# Design review: a minibinder against a DUF1508 protein

The target is a DUF1508 domain-containing protein from Rhodospirillales.

Target sequence: MSAGEAPKHKAPKHKAPKYKVYKDHRNEWRWTFHAANGEAIAVSSEGYTAERDCLHGIALMKSSNDAVVLVEE

Starting binder: SRPEEVLRLAAAAHRRLARRRGMRLSYRIEPEDDGSVAYFTMTDKRGRATYFAYYVEVEGSTLVTYPFAVPPHQ

Computed backbone of the complex, before any changes:
Amino acid sequence: MSAGEAPKHKAPKHKAPKYKVYKDHRNEWRWTFHAANGEAIAVSSEGYTAERDCLHGIALMKSSNDAVVLVEE
Amino acid sequence: SRPEEVLRLAAAAHRRLARRRGMRLSYRIEPEDDGSVAYFTMTDKRGRATYFAYYVEVEGSTLVTYPFAVPPHQ
């Protein structure tokens, strides 16, 4: 596998789902997850004082393909 | 650089998760487009590896994951 060749499968920036990470007005880190069409469809639950904690939340999301879906009434 | 710093934090998060599963994480970071890409290798106890990649750029700290499935370049 070649690191320089792998990005040819990369979707264009505007057409790929992505997480955006930013500091809010309270100087806390947040993320939003955007669908391929650019719409935000998920957000971090609260702000994080440390950038590493915000990025950890994203890593958990990326690791959670098999998370149980519970439908509550 | 800022993208590289963000990728190192992401790598630390993934290493923590890998350790909980008894796996090892290694990675390398390279410049790409307007940012940087990290290529991750996760290796299980039997020595089997899986691969994924993160892309981060300066503008908005955008994080993009895409498949890393091509054969090794000869």

All structures and binding outcomes here are computational predictions, and none has been measured.

## The binder's helix

The first mutant, R21Y, is a predicted step backward in binding from the starting design, which remains the current lead. Arg21, on the binder's helix, only grazes target Ser63, and with tyrosine there the binder cannot be placed reliably on the target. So faint an original contact does little to explain the loss.

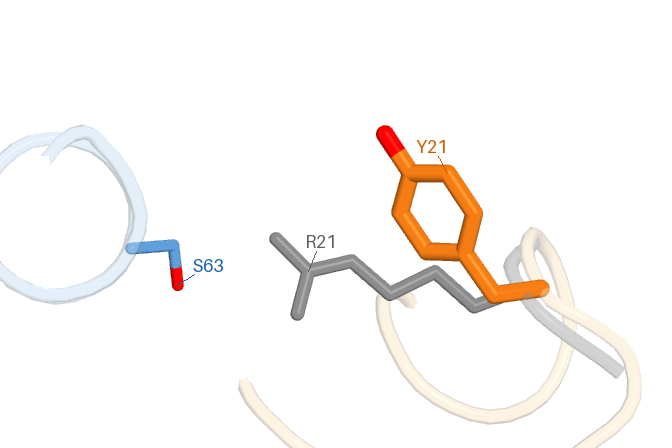
R21Y, overlaid on the earlier design's pose near target Ser63, with the old side chain in gray, the new one in orange and the target in blue. Throughout, dashed lines are the polar contacts of just the one model drawn; the description keeps to bonds found in a majority of the models.

Applied to the same helix, L17I is predicted to benefit binding. Binder Leu17 rests against target His56, Ala59 and Leu60, while isoleucine keeps Ala59 and Leu60 and trades His56 for Ser63. Branching closer to the backbone may fit this stretch of the target's helix better while keeping the contact hydrophobic. L17I is carried forward.

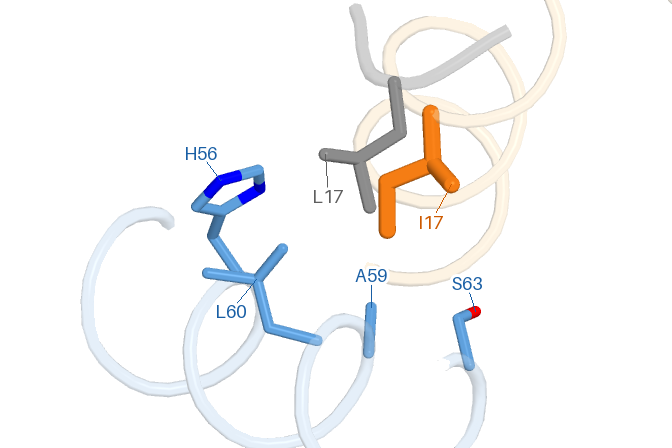
L17I with target His56, Ala59, Leu60 and Ser63.

When L9F is modeled, the complex is destabilized relative to the current lead. Leu9, earlier on the binder's helix, lies against target Glu51 and Leu55, whereas the phenylalanine mutant has no dependable binding mode. A rigid ring may be too bulky for this spot, and leucine stays.

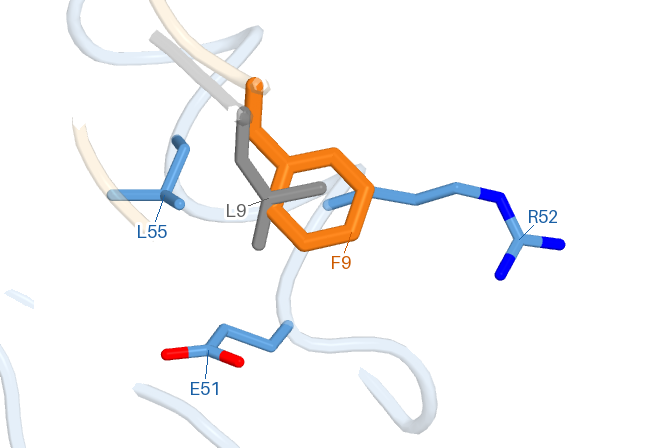
L9F with target Glu51, Arg52 and Leu55.

In the R21I mutant, binding is expected to be far weaker than in the current lead. Binder Arg21 now leans on target Ser63 and hydrogen-bonds to its backbone. Isoleucine's short, nonpolar side chain cannot make that bond, which may be part of why no convincing complex emerges. The change is dropped.

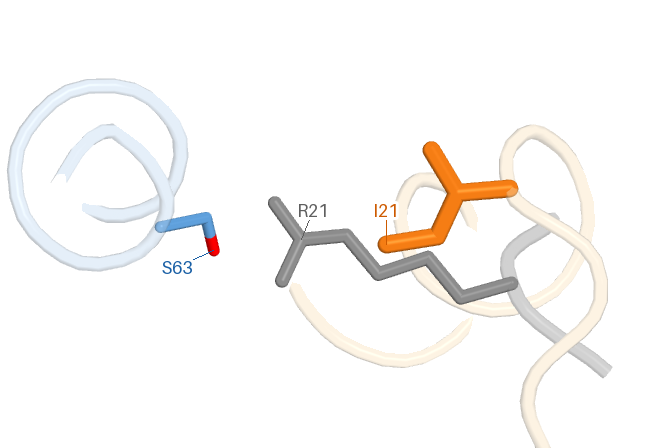
R21I with target Ser63.

For predicted binding, L9Y is a step down from the current lead. Binder Leu9's fit against target Glu51 and Leu55 gives way to an uncertain placement of the whole binder. Tyrosine fares like phenylalanine despite its hydroxyl, suggesting that the ring itself is the difficulty. Leu9 is retained.

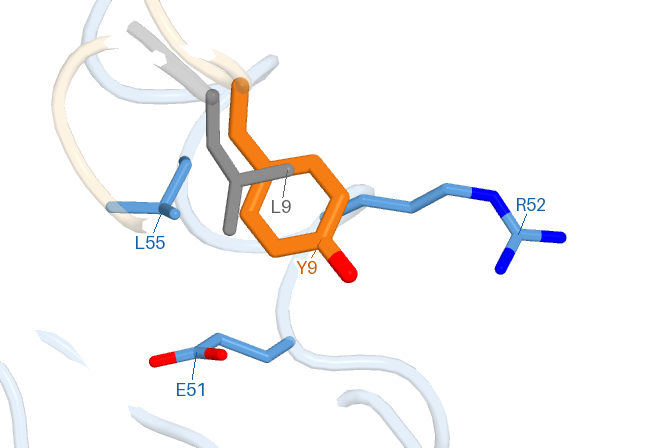
L9Y with target Glu51, Arg52 and Leu55.

## The strand pairing and its surroundings

L63I, in the binder's fourth strand, is predicted to help binding. Leu63 pairs backbone to backbone with target Tyr19 and touches Val21 and Ile58. With isoleucine the binder shifts: residue 63 now pairs with target Val21, and its side chain nestles against Val21 and Trp29. Isoleucine's preference for strands and its fit to this hydrophobic patch could both contribute. L63I joins L17I in the current lead.

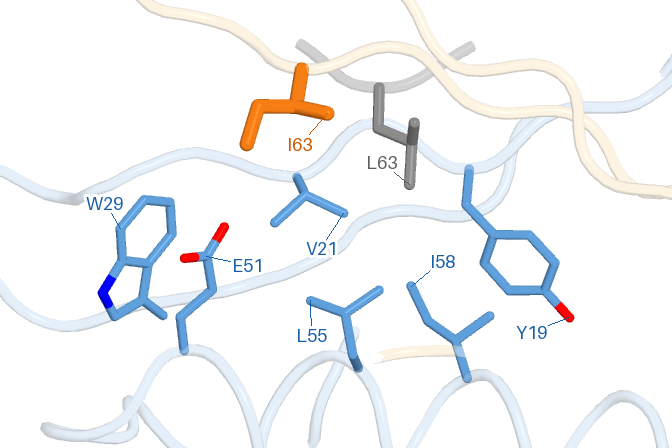
L63I with target Tyr19, Val21, Trp29 and Ile58 among the surrounding residues.

When R21Y is modeled on this background, the complex is greatly destabilized. Arg21 on the binder's helix donates a hydrogen bond to the backbone of target Ser63, and the tyrosine mutant again finds no trustworthy position. Having that bond to lose may explain why the penalty is larger than in the starting design. Arginine stays.

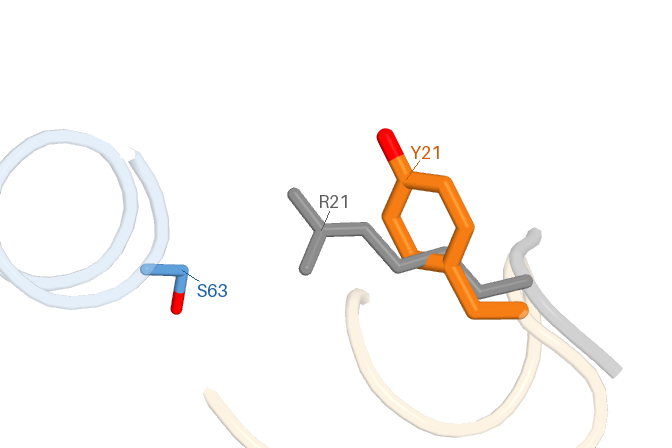
R21Y in the binder carrying L17I and L63I, with target Ser63.

In the D33W mutant, computed binding is much weaker than in the current lead. Asp33, in a binder loop, only brushes target Lys10, and with tryptophan the arrangement of the complex is unresolved. That slight contact does not account for so large a loss, though a negative charge may be useful near the target's lysine-rich loop. Asp33 is kept.

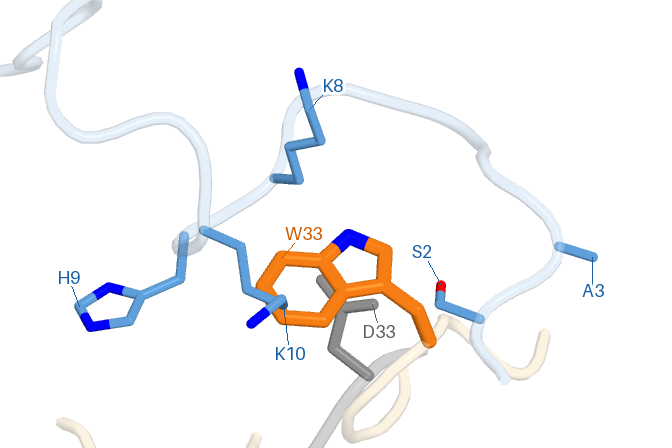
D33W, overlaid on the earlier design's pose, with target Ser2, Ala3, Lys8, His9 and Lys10.

In terms of predicted binding, E32H with T65I is a large improvement over the current lead. Glu32, in the binder's first strand, has no lasting partner, whereas histidine hydrogen-bonds to the backbone of target Ala11. In the fourth strand, residue 65 pairs with the backbone of target Tyr19 both before and after, although isoleucine offers a more hydrophobic side chain.

The binder also shifts. Its Tyr55 gains contact with target Ala11 and Lys13, and its Phe68 with Ala11, while its Val6 and Tyr54 leave target Leu55 and Lys62, respectively. A closer hold on the target's loop may underlie the gain, but neither change can be credited alone. Both are carried forward.

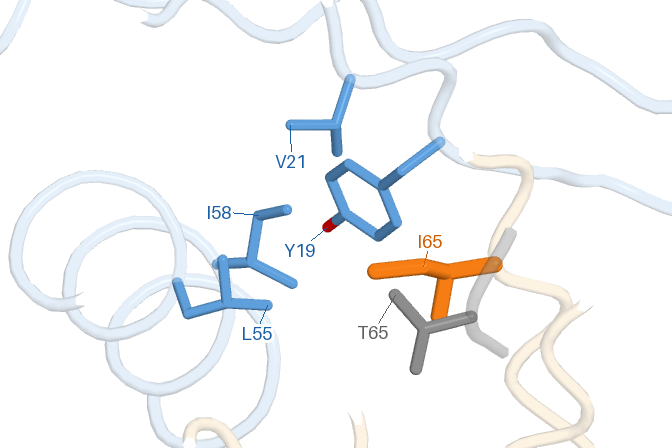
T65I, made together with E32H, with target Tyr19, Val21, Leu55 and Ile58.

## The helix face and the fourth strand

Applied to the current lead, A13G is predicted to be neutral for binding. Ala13 on the binder's helix sits against target His56, while glycine only skims His56 and Ala59. The methyl group appears to contribute little, but removing it brings no advantage, so alanine stays.

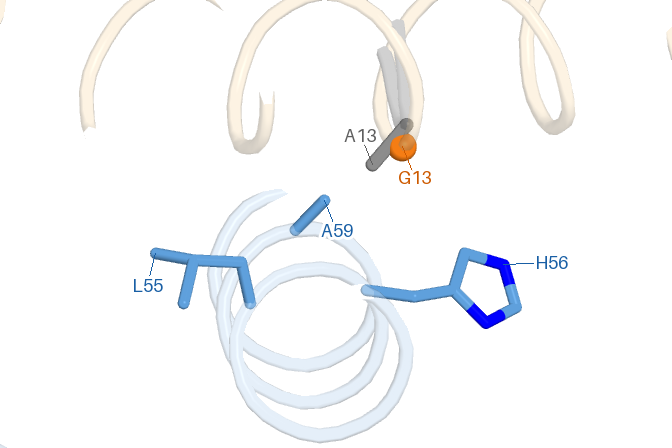
A13G with target Leu55, His56 and Ala59.

Modeling R21Q and V64R together gives a less stable complex than the current lead. On the binder's helix, Gln21 loses arginine's hydrogen bond to target Ser63 and finds no stable substitute. On its fourth strand, Val64 lies against target Lys18, whereas Arg64 brings a positive charge close to target Lys20. New contacts from binder Ile65 to target Val21 and binder Tyr66 to target Pro12 do not compensate. The lost bond, the repulsion or both could be responsible, and neither change is kept.

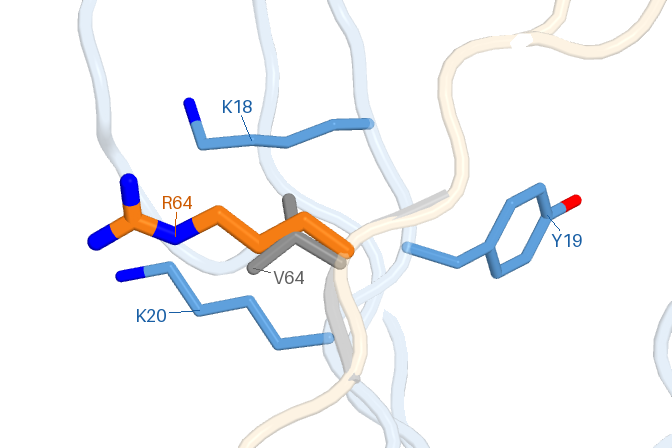
V64R, made together with R21Q, with target Lys18, Tyr19 and Lys20.

The Y66F mutant is expected to bind about as strongly as the current lead. Either ring, projecting from the binder's fourth strand, lies against target Lys13, Ala16 and Lys18, so the hydroxyl seems dispensable. Elsewhere, binder Val6 regains target Leu55 and binder Leu9 loses target Arg52. Tyr66 remains.

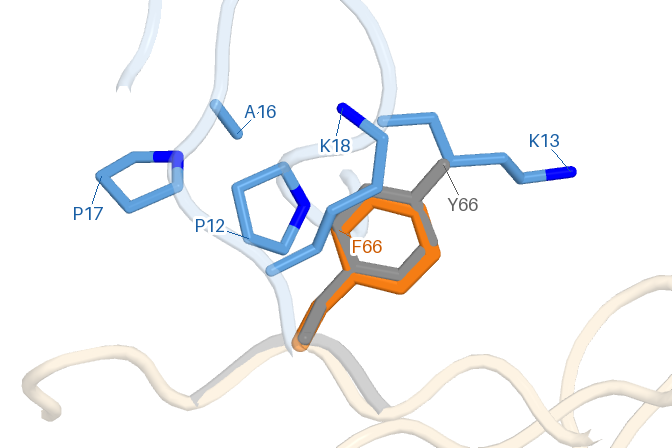
Y66F with target Pro12, Lys13, Ala16, Pro17 and Lys18.

## The binder's sheet, tail and helix

T41M with Y51F is neither a gain nor a loss in predicted binding. These positions, in the binder's second and third strands, make no persistent contact with the target before or after. Binder Val6 picks up target Leu55, and binder His32 loses its bond to target Ala11, which suggests that this bond is not essential. The pair is not adopted.

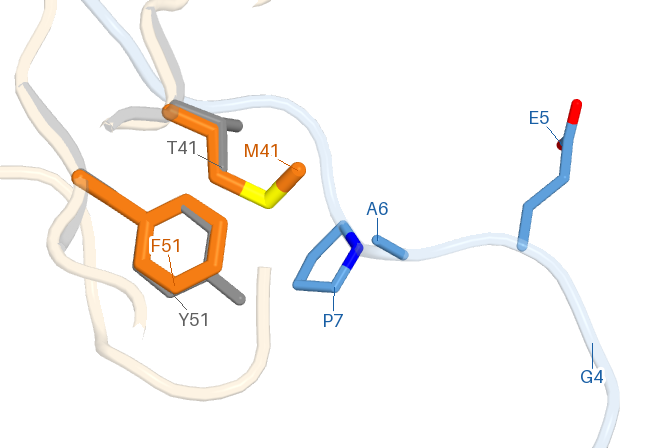
T41M and Y51F with target Gly4, Glu5, Ala6 and Pro7.

V70A is predicted to have no real effect on binding. Val70, in the binder's tail, touches target Pro7 and His9. Alanine holds neither, and binder Phe68 also parts from target Ala11. These contacts seem to add little, and the current lead is unchanged.

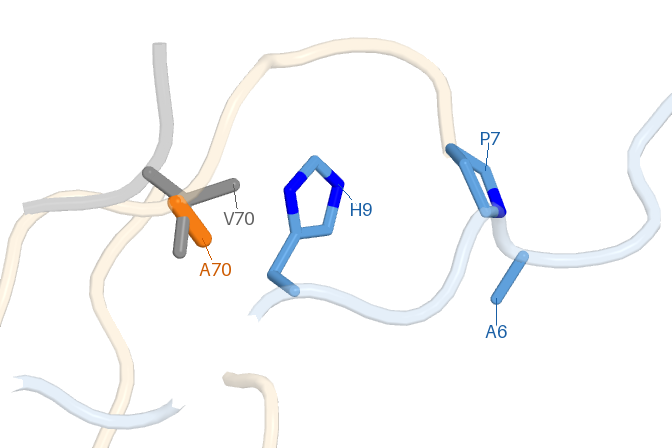
V70A with target Ala6, Pro7 and His9.

When T62D is modeled, the stability of the complex is essentially unaffected. Thr62, in the binder's fourth strand, rests on target Lys20. Aspartate forms no salt bridge with that lysine and only grazes target Val21 and Tyr22, while binder Val6 regains target Leu55. The added charge brings no evident benefit, so threonine stays.

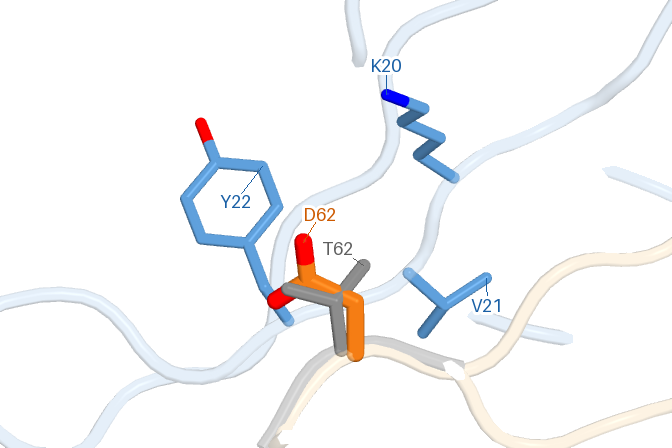
T62D with target Lys20, Val21 and Tyr22.

In the P71A mutant, computed binding is about as strong as in the current lead. Binder Pro71 lies against target His9, while alanine makes only glancing contact with target Pro7 and His9. Binder Val6 again meets target Leu55. The tail appears tolerant of a smaller residue here too, but the change is not taken up.

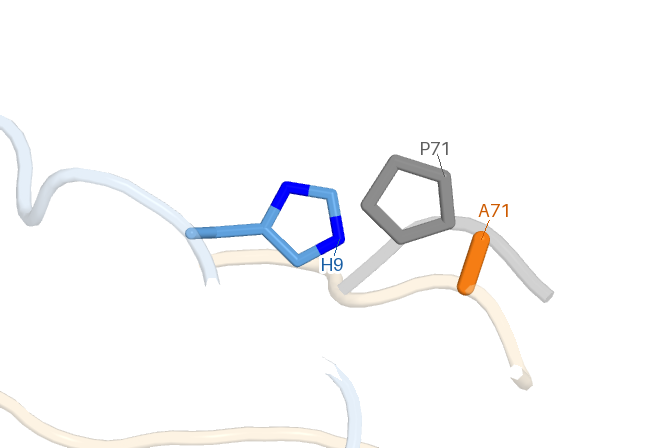
P71A with target His9.

L9W with Y66Q is a predicted step backward from the current lead. On the binder's helix, Trp9 keeps leucine's contacts with target Arg52 and Leu55 but loses Glu51. On the fourth strand, Gln66 keeps target Ala16 and Lys18, adds Pro12, and hydrogen-bonds to the backbone of Lys13 instead of lying against that residue.

Binder Val6 and Tyr54 regain target Leu55 and Lys62, but binder His32 loses its bond to target Ala11, and binder Asp33 its salt bridge to target Lys13. A poor fit for tryptophan would agree with the other aromatics at position 9, although the two changes cannot be separated. Neither is kept.

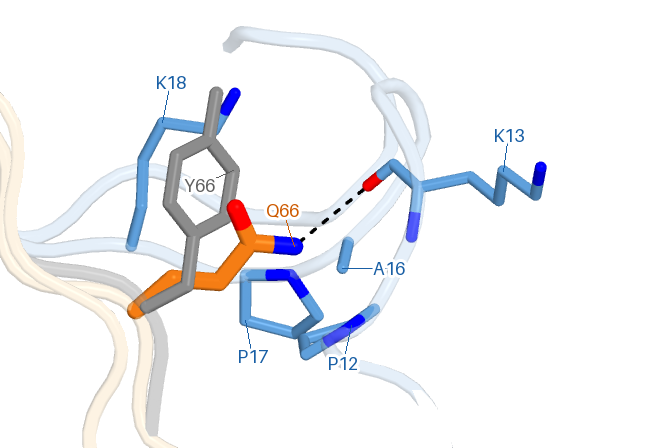
Y66Q, made together with L9W, with target Pro12, Lys13, Ala16, Pro17 and Lys18.

## The whole interface

The best design of the series carries L17I, E32H, L63I and T65I. It is predicted to bind far better than the starting design, and its interface is modeled with confidence.

Final binder: SRPEEVLRLAAAAHRRIARRRGMRLSYRIEPHDDGSVAYFTMTDKRGRATYFAYYVEVEGSTIVIYPFAVPPHQ

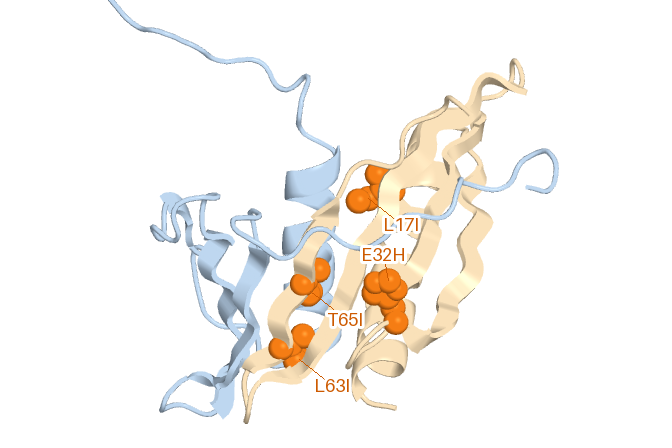
The final complex, with the target in pale blue, the binder in pale orange and the side chains that differ from the start as orange spheres.

The predictions favor a binder that lays a helix against the target's helix and pairs a strand with the target's strand. On the binder's helix, they prefer aliphatic side chains of moderate size: leucine at 9 against target Leu55, and isoleucine at 17 against target Ala59, Leu60 and Ser63. Arginine is preferred at 21, where it reaches the backbone of target Ser63. Binder Arg2 also forms a salt bridge with target Glu51, though no mutant tests it.

On the pairing strand, the favored design has isoleucine at 63 and 65, bonded through the backbone to target Val21 and Tyr19. Either tyrosine or phenylalanine serves at 66. Binder His32, Asp33, Tyr55 and Phe68 meet the target's lysine-rich loop, with His32 and Ile65 supported only as a pair.

The models argue against aromatics at binder position 9, tyrosine or isoleucine at 21, and tryptophan at 33. Less certainly, they disfavor glutamine at 21 and a positive charge at 64, beside target Lys20. Binder positions 13, 41, 51, 62, 70 and 71 accept the changes tried with little effect on predicted binding.